Mutating a minibinder against a GNAT family acetyltransferase

The target is a GNAT family acetyltransferase from Imperialibacter.

Target sequence: MHQEKILQLQATDQGLIQQIAEWYLAEWEIPVERTTKRLETHPGNNDVLFQFLLLVGDKPAATGGLSNHVGLLEAYPHLQIYKPWVSLLYTTEDYRNQGLGRQLLERIEAESLKWGYEQLYLHTFTAESLYKRLGWKEIGQVDYKSHKTAVMTKQLNPT

Starting binder sequence: MSKVEAAANFLFSQLENMIKNGPDEESLKHFEISIKVLEKMVEELGDEKLKEYYKKIIKILLFIFKILVLIYKLNQ

Modelled complex:
């Protein structure tokens, strides 16, 4: 069994940043230069707060982070009052359905709490039931990229 | 869809969610935040006829919200 490891991406991790950018291009058609600029200037750009990468053995397998901006806000700027967002959770096809996205989400939530955040947001059109089981609640819905998309939130409490 | 229309539609979806799942403290707080954003957007509209229209929409949203607040208080 290969060892799973989560590391925090640094703005200087050019090879890993390029890998993430290629994943986001292939999955969501996000231009590579947009992703590389966001990650190479974080956290000082006050956009990406932190990004994690999960490796299985030495192979990058999943990524996700916390940000003040998500693409949804370009279409629905009235949601900009809600921040920060869990964003751009991606798992490679070879490692899907193995709980890696859940592991990343749990790590993002734990790190957010350490940073002093009390409330997180995300949007999803495919995984609302999963996030509800993980303690997330729906706020409302929007139409986004031809899908009815849930806007969800979670209160972080050191109970 | 205009920005003000999108904001109003989101608020209606929040009310629908509370009707379906029951209001709770967190959902009520989020509505209060969202309605203030809509109120500001409406006050900034230049078209007075459109502004009057959305002021009526805000009254409808707030009426439904008051009912949901009452439901929440009755279940305390």
């Amino acid at each position: 069994m290969h060892q799973e490891k989560i590391l925090q991406l640094q703005a200087t991790d050019q090879g890993l940043i390029q890998q993430i950018a290629e994943w986001y291009l292939a999955e969501w058609e996000i231009p590579v230069e947009r992703t590389t600029k966001r990650l190479e200037t974080h956290p000082g750009n006050n956009d990406v707060l932190f990004q994690f990468l999960l490796l299985v053995g030495d192979k990058p397998a999943a990524t996700g982070g916390l940000s003040n901006h998500v693409g949804l806000l370009e279409a629905y700027p009235h949601l900009q009052i809600y921040k920060p967002w869990v964003s751009l959770l991606y798992t490679t096809e070879d490692y899907r359905n193995q709980g890696l996205g859940r592991q990343l989400l749990e790590r993002i939530e734990a790190e957010s709490l350490k940073w002093g955040y009390e409330q997180l947001y995300l949007h999803t059109f495919t995984a609302e039931s999963l996030y509800k089981r993980l303690g997330w609640k729906e706020i409302g819905q929007v139409d986004y990229k031809s899908h009815k998309t849930a806007v969800m939130t979670k209160q972080l409490n050191p109970t | 869809m205009s920005k003000v229309e999108a904001a109003a539609n989101f608020l209606f979806s929040q009310l629908e969610n509370m009707i379906k799942n029951g209001p709770d403290e967190e959902s009520l707080k989020h509505f209060e935040i969202s309605i203030k954003v809509l109120e500001k957007m409406v006050e900034e509209l230049g078209d007075e006829k459109l502004k009057e229209y959305y002021k009526k929409i805000i009254k409808i949203l707030l009426f439904i919200f008051k009912i949901l607040v009452l439901i929440y208080k009755l279940n305390q």

Every structure and effect described here comes from a computed prediction of the interface, and none is measured.

Q: Is this binder improved by A6S/H30L?

A: It appears not; predicted binding worsens. Serine at binder position 6 rests against target Y76, as alanine does. The bigger change is in the binder's second helix, where H30 hydrogen bonds to target Y121, makes a backbone hydrogen bond with Y82, and touches I139 and T153. Leucine keeps only packing against target Y82 and I139, so the missing polar contacts are the likely cost. The starting design remains the parent sequence, the best so far, from which each candidate is made.

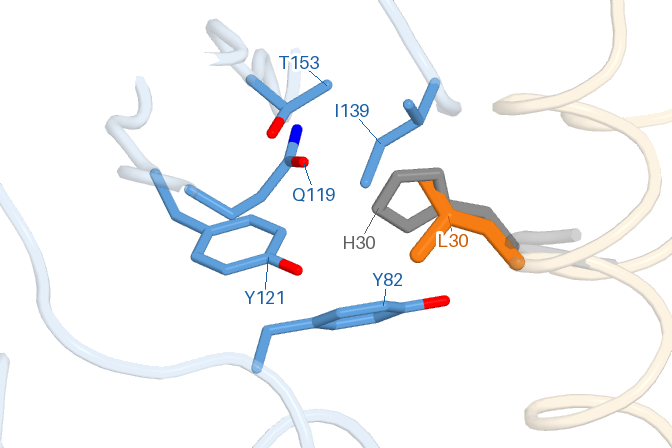
Binder mutation H30L beside target Y82, Y121, I139 and T153, with the old side chain gray, the new one orange and target residues blue. Here and below, any dashes link polar atoms that lie close in one sampled model; only those that persist from model to model count as bonds in the text.

Q: In what direction, if any, would F10I/S13Q move binding to the target?

A: Sharply downward, by prediction. In the binder's first helix, F10 lies against target H78, L79, Y82, V151 and the strand from I139 to V142, while binder S13 hydrogen bonds to the backbone of target Q141. The candidate cannot be placed reliably, so its contacts are unknown. Isoleucine may be unable to fill the space of the aromatic ring.

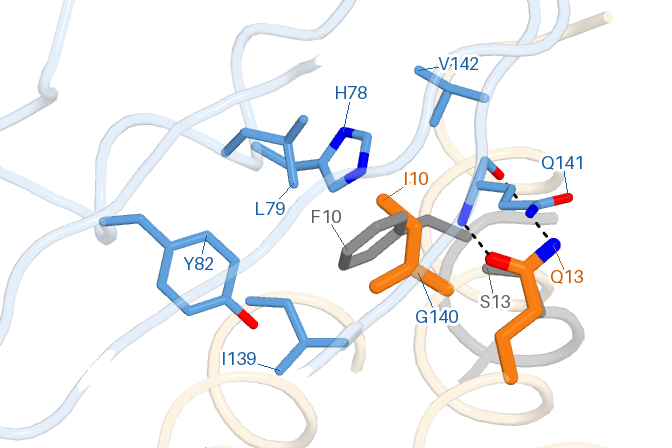
Binder mutations F10I/S13Q near target H78, L79, Y82 and I139 to V142.

Q: What's the verdict on D24H/I33E?

A: Neutral. Predicted binding is about unchanged, and the parent sequence stays. Binder D24, in a loop, gives up its salt bridge to target K137, and binder E26 loses its own as well. In the second helix, glutamate at 33 only grazes target I81 and Y82, where isoleucine leans on I81. Neither the salt bridges nor this hydrophobic contact seems essential.

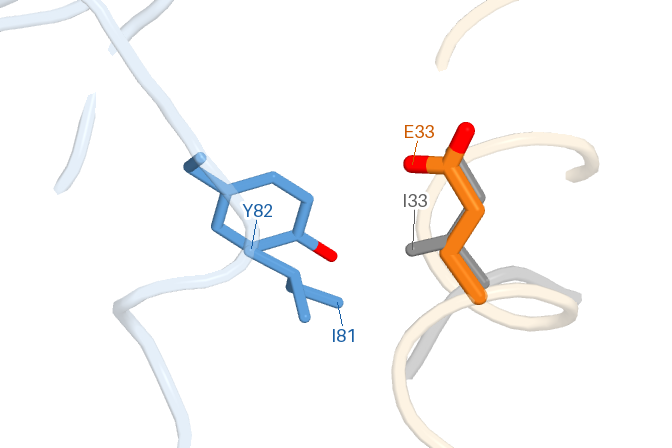
Binder mutation I33E beside target I81 and Y82.

Q: Is the S13A/I33M variant going to bind the target worse?

A: No, about equally in the model. Alanine has no hydroxyl to bond with the backbone of target Q141. Meanwhile methionine reaches target Y82 as well as I81, and binder Q14 gains a hydrogen bond to that tyrosine. The gains may offset the loss, or all may be minor. Neither mutation is kept.

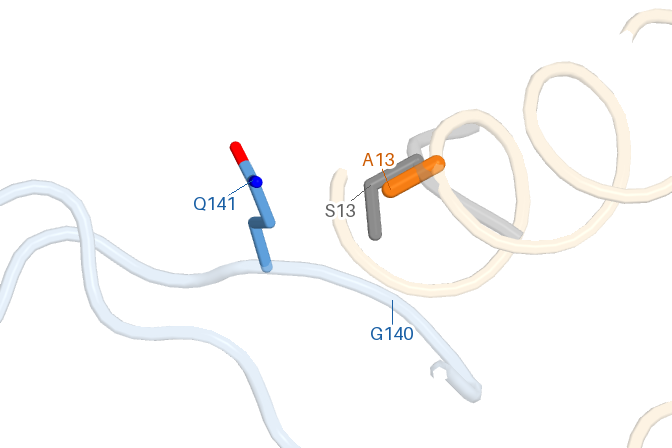
Binder mutation S13A beside target G140 and Q141.

Q: Is E26Q/H30L deleterious to binding of the target?

A: Yes, it is predicted to be. Glutamine at 26, in the second helix, still hydrogen bonds to target Q119 but has no charge to pair with K137. Leucine at 30 touches only target I139. Since an earlier candidate sheds the salt bridge without evident harm, losing the histidine is the likelier cause.

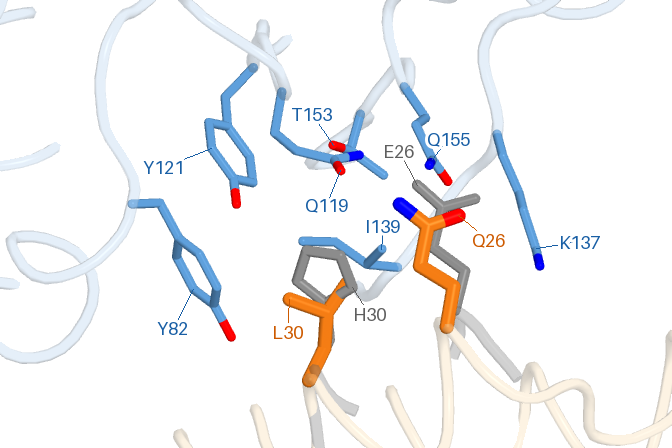
Binder mutations E26Q/H30L among target Y82, Q119, Y121, K137 and I139.

Q: Does A6T/A7Q improve this binder?

A: It appears not; modelled binding is far worse. These neighbouring alanines in the first helix meet target Y76 and H78, respectively. With both enlarged, no dependable bound arrangement emerges. The helix may need to approach closely here, though the two effects cannot be separated.

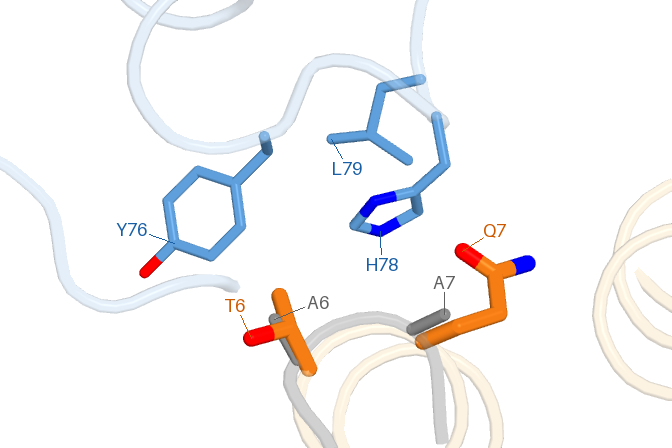
Binder mutations A6T/A7Q facing target Y76, H78 and L79.

Q: Which way, if at all, would A7T/F10K shift binding?

A: Steeply downward in the prediction, which leaves the binder's position uncertain. Threonine adds a branch where binder A7 meets target H78. Lysine brings a charge to the site of binder F10, among target L79, I139, V142 and V151. Burying a charge among nonpolar side chains is generally costly, and may be so here.

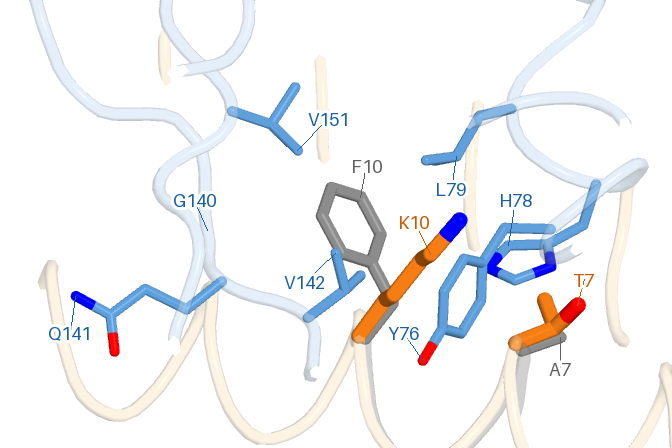
Binder mutations A7T/F10K laid onto the parent's pose, near target H78, L79, V142 and V151.

Q: What's the verdict on F10K/I33A?

A: Unfavourable, with much weaker predicted binding and no trustworthy complex. Alanine trims the side chain that meets target I81, but the I33E candidate loosens that contact with little consequence. Suspicion therefore falls on replacing the broad ring of binder F10 with lysine.

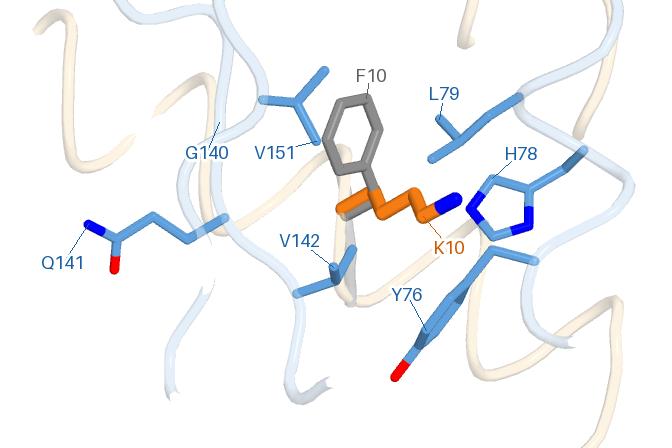
Binder mutation F10K overlaid on the parent's pose, near target H78, L79, V142 and V151.

Q: Will the A7E/M41Y variant bind the target worse?

A: Yes, far worse, as modelled. Binder A7 sits against target H78, and binder M41, in the second helix, just brushes the same residue. Glutamate and tyrosine might crowd that histidine, but the candidate's placement is too uncertain to show it.

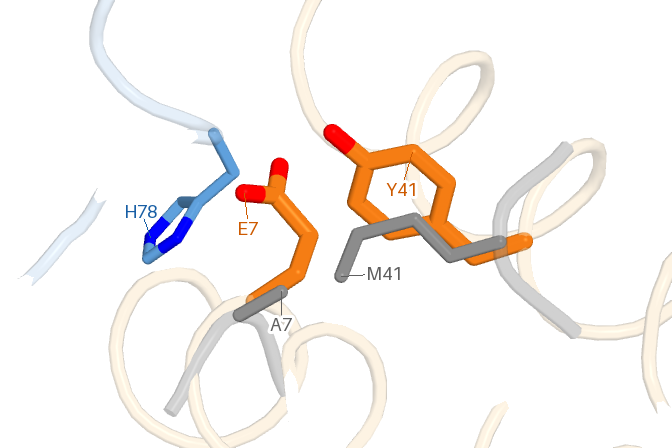
Binder mutations A7E/M41Y around target H78.

Q: Is F10D/M41E deleterious to binding?

A: Yes, severely so in the prediction, and no reliable complex forms. Aspartate is short and charged, a poor substitute for a ring lying against target L79, V142 and V151. That probably matters more than changing binder M41, whose contact with target H78 is marginal.

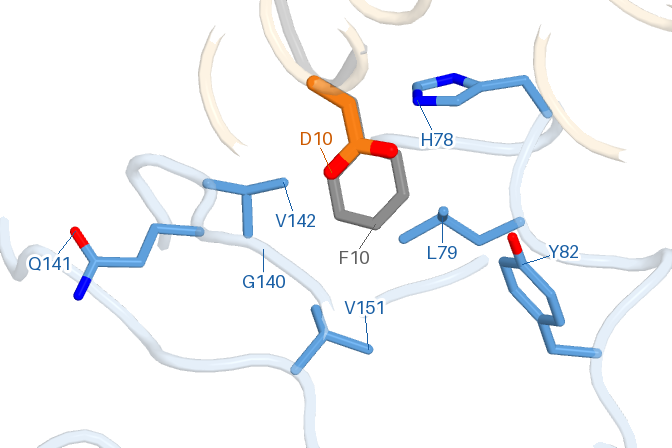
Binder mutation F10D laid onto the parent's pose, among target H78, L79, Y82, V142 and V151.

Q: Is this binder improved by F10V/E26D?

A: It appears not; computed binding falls a long way, with no settled position on the target. Valine is hydrophobic but much smaller than phenylalanine, which suggests that position 10 needs size too. Aspartate also shortens the side chain reaching target Q119 and K137, and this candidate alone cannot divide the blame.

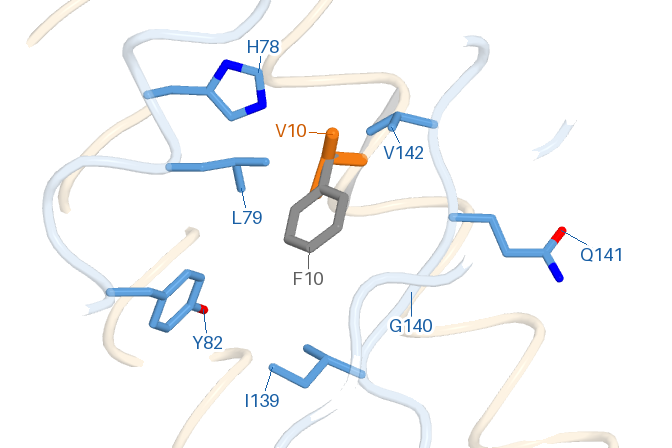
Binder mutation F10V overlaid on the parent's pose, near target H78, L79, Y82 and I139 to V142.

Q: In what direction, if any, would Q14E/H30S move binding?

A: Far downward, according to the model. Glutamate puts a charge where binder Q14, in the first helix, rests on the nonpolar target I139. Serine is probably too short to span target Y82, Y121, I139 and T153 as histidine does. Either could hurt, and there is no credible structure to decide between them.

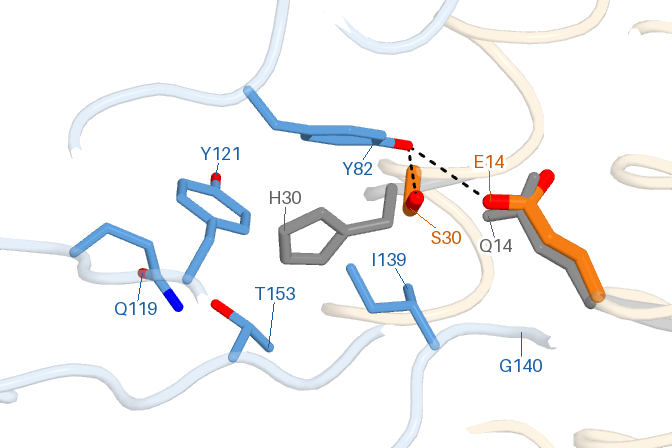
Binder mutations Q14E/H30S near target Y82, Y121, I139 and T153.

Q: What's the verdict on A6S/S34D?

A: Favourable: predicted binding improves. In the second helix, aspartate at 34 keeps serine's hydrogen bond to target Y82 and adds packing against it, while position 6 stays on target Y76. A carboxylate is a good acceptor for a tyrosine hydroxyl, so S34D is the plausible contributor, though it is not tested alone. The gain comes even as binder S13 loses its packing on target G140, binder E26 its salt bridge, and binder H30 its backbone hydrogen bond. This candidate becomes the parent sequence.

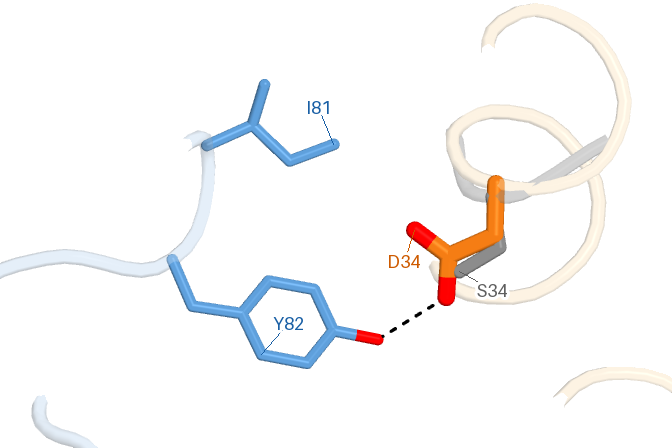
Binder mutation S34D beside target I81 and Y82.

Q: Is the S6N/I33A variant going to bind the target worse?

A: No, it is expected to bind better. Asparagine at 6 keeps the contact with target Y76 and adds a hydrogen bond to the backbone of A75, which its longer, amide-tipped side chain is suited to reach. Alanine at 33 scarcely meets target I81, again suggesting that packing there is dispensable. The new bond may explain the gain, and both mutations join the parent sequence.

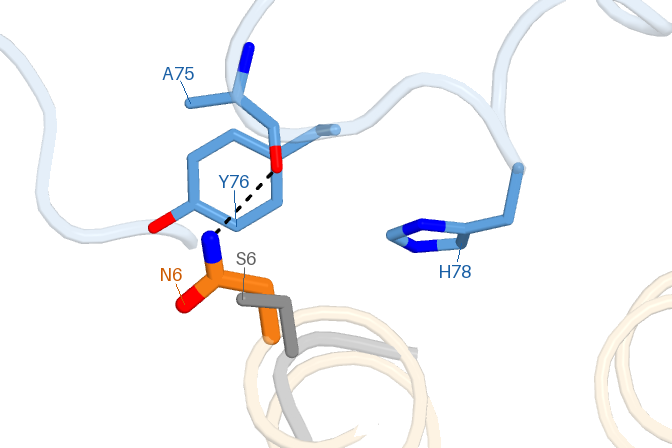
Binder mutation S6N near target A75, Y76 and H78.

Q: Is H30T/V37T deleterious to binding of the target?

A: Yes, the predicted loss is large. Threonine at 30 touches only target Y82, giving up the hydrogen bond to Y121 and the packing on Y121, I139 and T153. Further along the second helix, threonine at 37 keeps target H78 but loses I81, and binder F10 also parts from target H78. Both mutations remove contacts, so both may contribute.

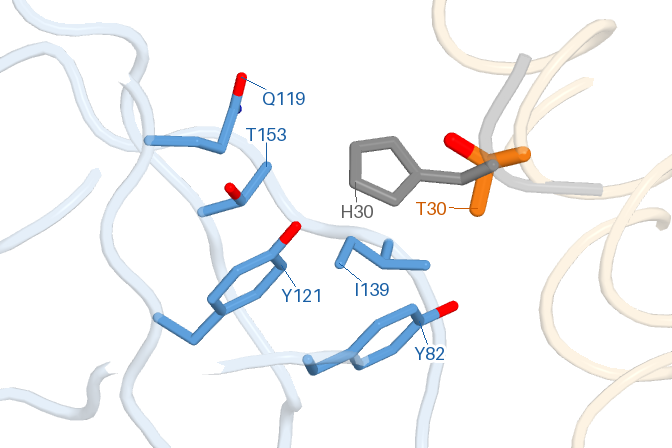
Binder mutation H30T beside target Y82, Y121, I139 and T153.

Q: Does A7V/E26R improve this binder?

A: It appears not; modelled binding is much weaker, and the complex is poorly defined. Valine adds bulk against target H78. Arginine replaces the glutamate that hydrogen bonds to target Q119 and brings a positive charge near target K137. Crowding and repulsion are both reasonable guesses.

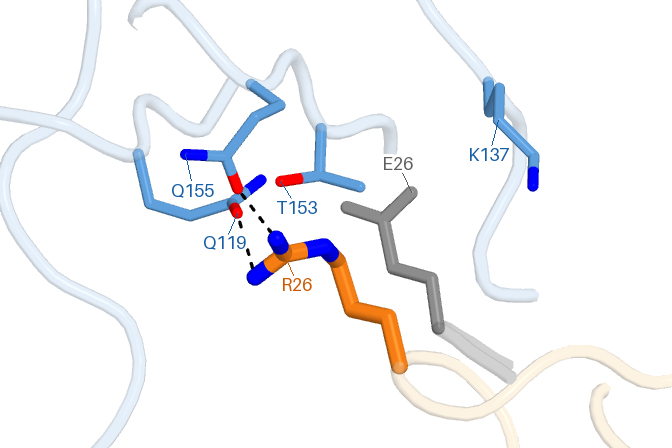
Binder mutation E26R near target Q119, K137, T153 and Q155.

Q: Which way, if at all, would A7Y/H30I shift binding?

A: Strongly downward, by prediction. Tyrosine at 7 still contacts target H78, but binder N6 loses its bond to target A75, and binder F10 loses target H78 and Q141. The large ring seems to fit at its neighbours' expense. Isoleucine at 30 retains only target I139 and cannot hydrogen bond to Y121, a likely further cost.

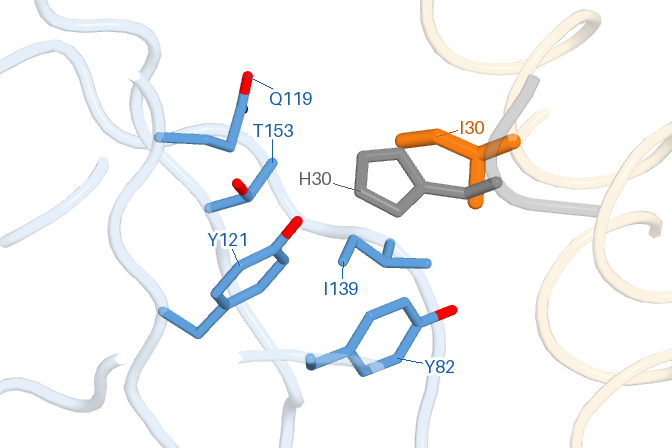
Binder mutation H30I beside target Y82, Y121, I139 and T153.

Q: What's the verdict on E26D/L28I?

A: Favourable, with stronger computed binding, and both mutations enter the parent sequence. Aspartate at 26 preserves the hydrogen bond to target Q119 and also settles against Q155. Binder position 28 has no consistent target contact before or after, so contacts cannot explain any part it plays. The result also suggests that F10V is the main liability in F10V/E26D.

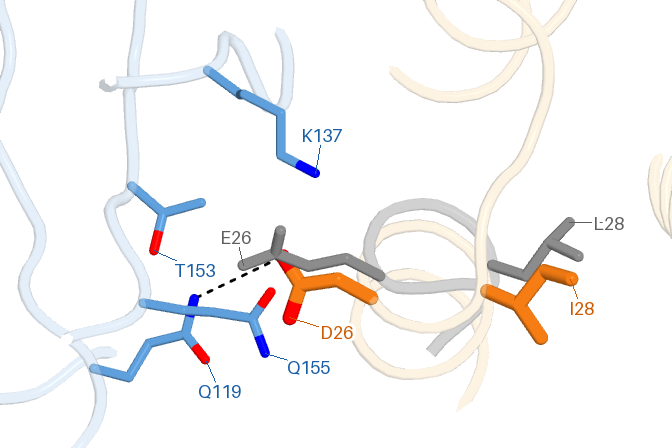
Binder mutations E26D/L28I, shown with target Q119, K137, T153 and Q155.

Q: Will the F10I/D26L variant bind the target worse?

A: Yes, far worse in the prediction, with no convincing placement. Leucine's side chain cannot make aspartate's hydrogen bond to target Q119, and isoleucine probably covers too little of the patch around target L79, Y82 and V142. The parent sequence is unchanged.

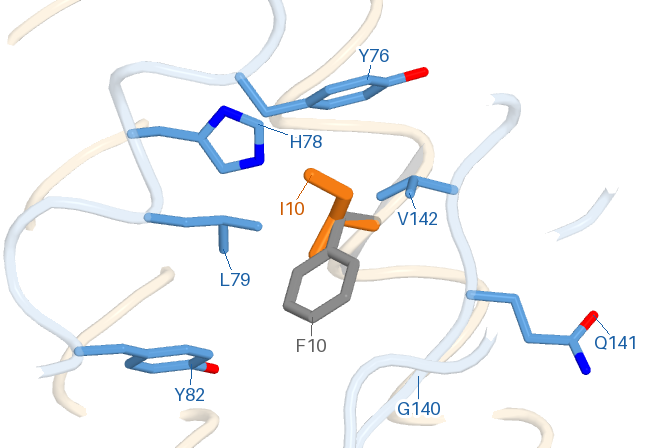
Binder mutation F10I laid onto the parent's pose, near target H78, L79, Y82 and V142.

The best design carries A6N/E26D/L28I/I33A/S34D relative to the start, and is predicted to bind far better, with a confidently modelled interface.

Final binder sequence: MSKVENAANFLFSQLENMIKNGPDEDSIKHFEADIKVLEKMVEELGDEKLKEYYKKIIKILLFIFKILVLIYKLNQ

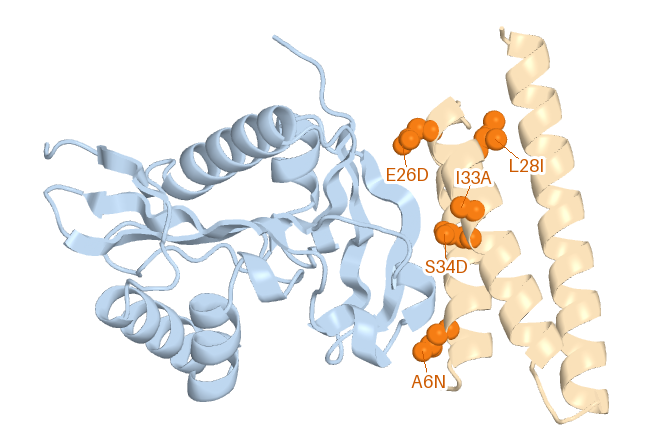
The whole final complex, with the target pale blue, the binder pale orange and the side chains that differ from the start as orange spheres.

What, then, does this target want from a binder? The predictions favour keeping F10 and H30, which appear to carry the interface. Phenylalanine spreads across a largely hydrophobic patch between target H78, L79 and Y82 and the strand from I139 to V142. Histidine combines packing on target Y82 and I139 with a hydrogen bond to Y121. Every candidate that replaces either fares worse, as does every one that enlarges binder A7 against target H78, although each also carries a second mutation.

Around these positions, the predictions favour short polar side chains: asparagine at 6 for the backbone of target A75, aspartate at 26 for target Q119 and Q155, and aspartate at 34 for target Y82. Binder position 33 tolerates varied side chains, and the salt bridges to target K137 seem optional. They argue against charged or aliphatic residues at binder position 10, aliphatic or small hydroxyl residues at 30, and added bulk at 7. More tentatively, they discourage arginine or leucine at 26, glutamate at 14 and threonine at 37.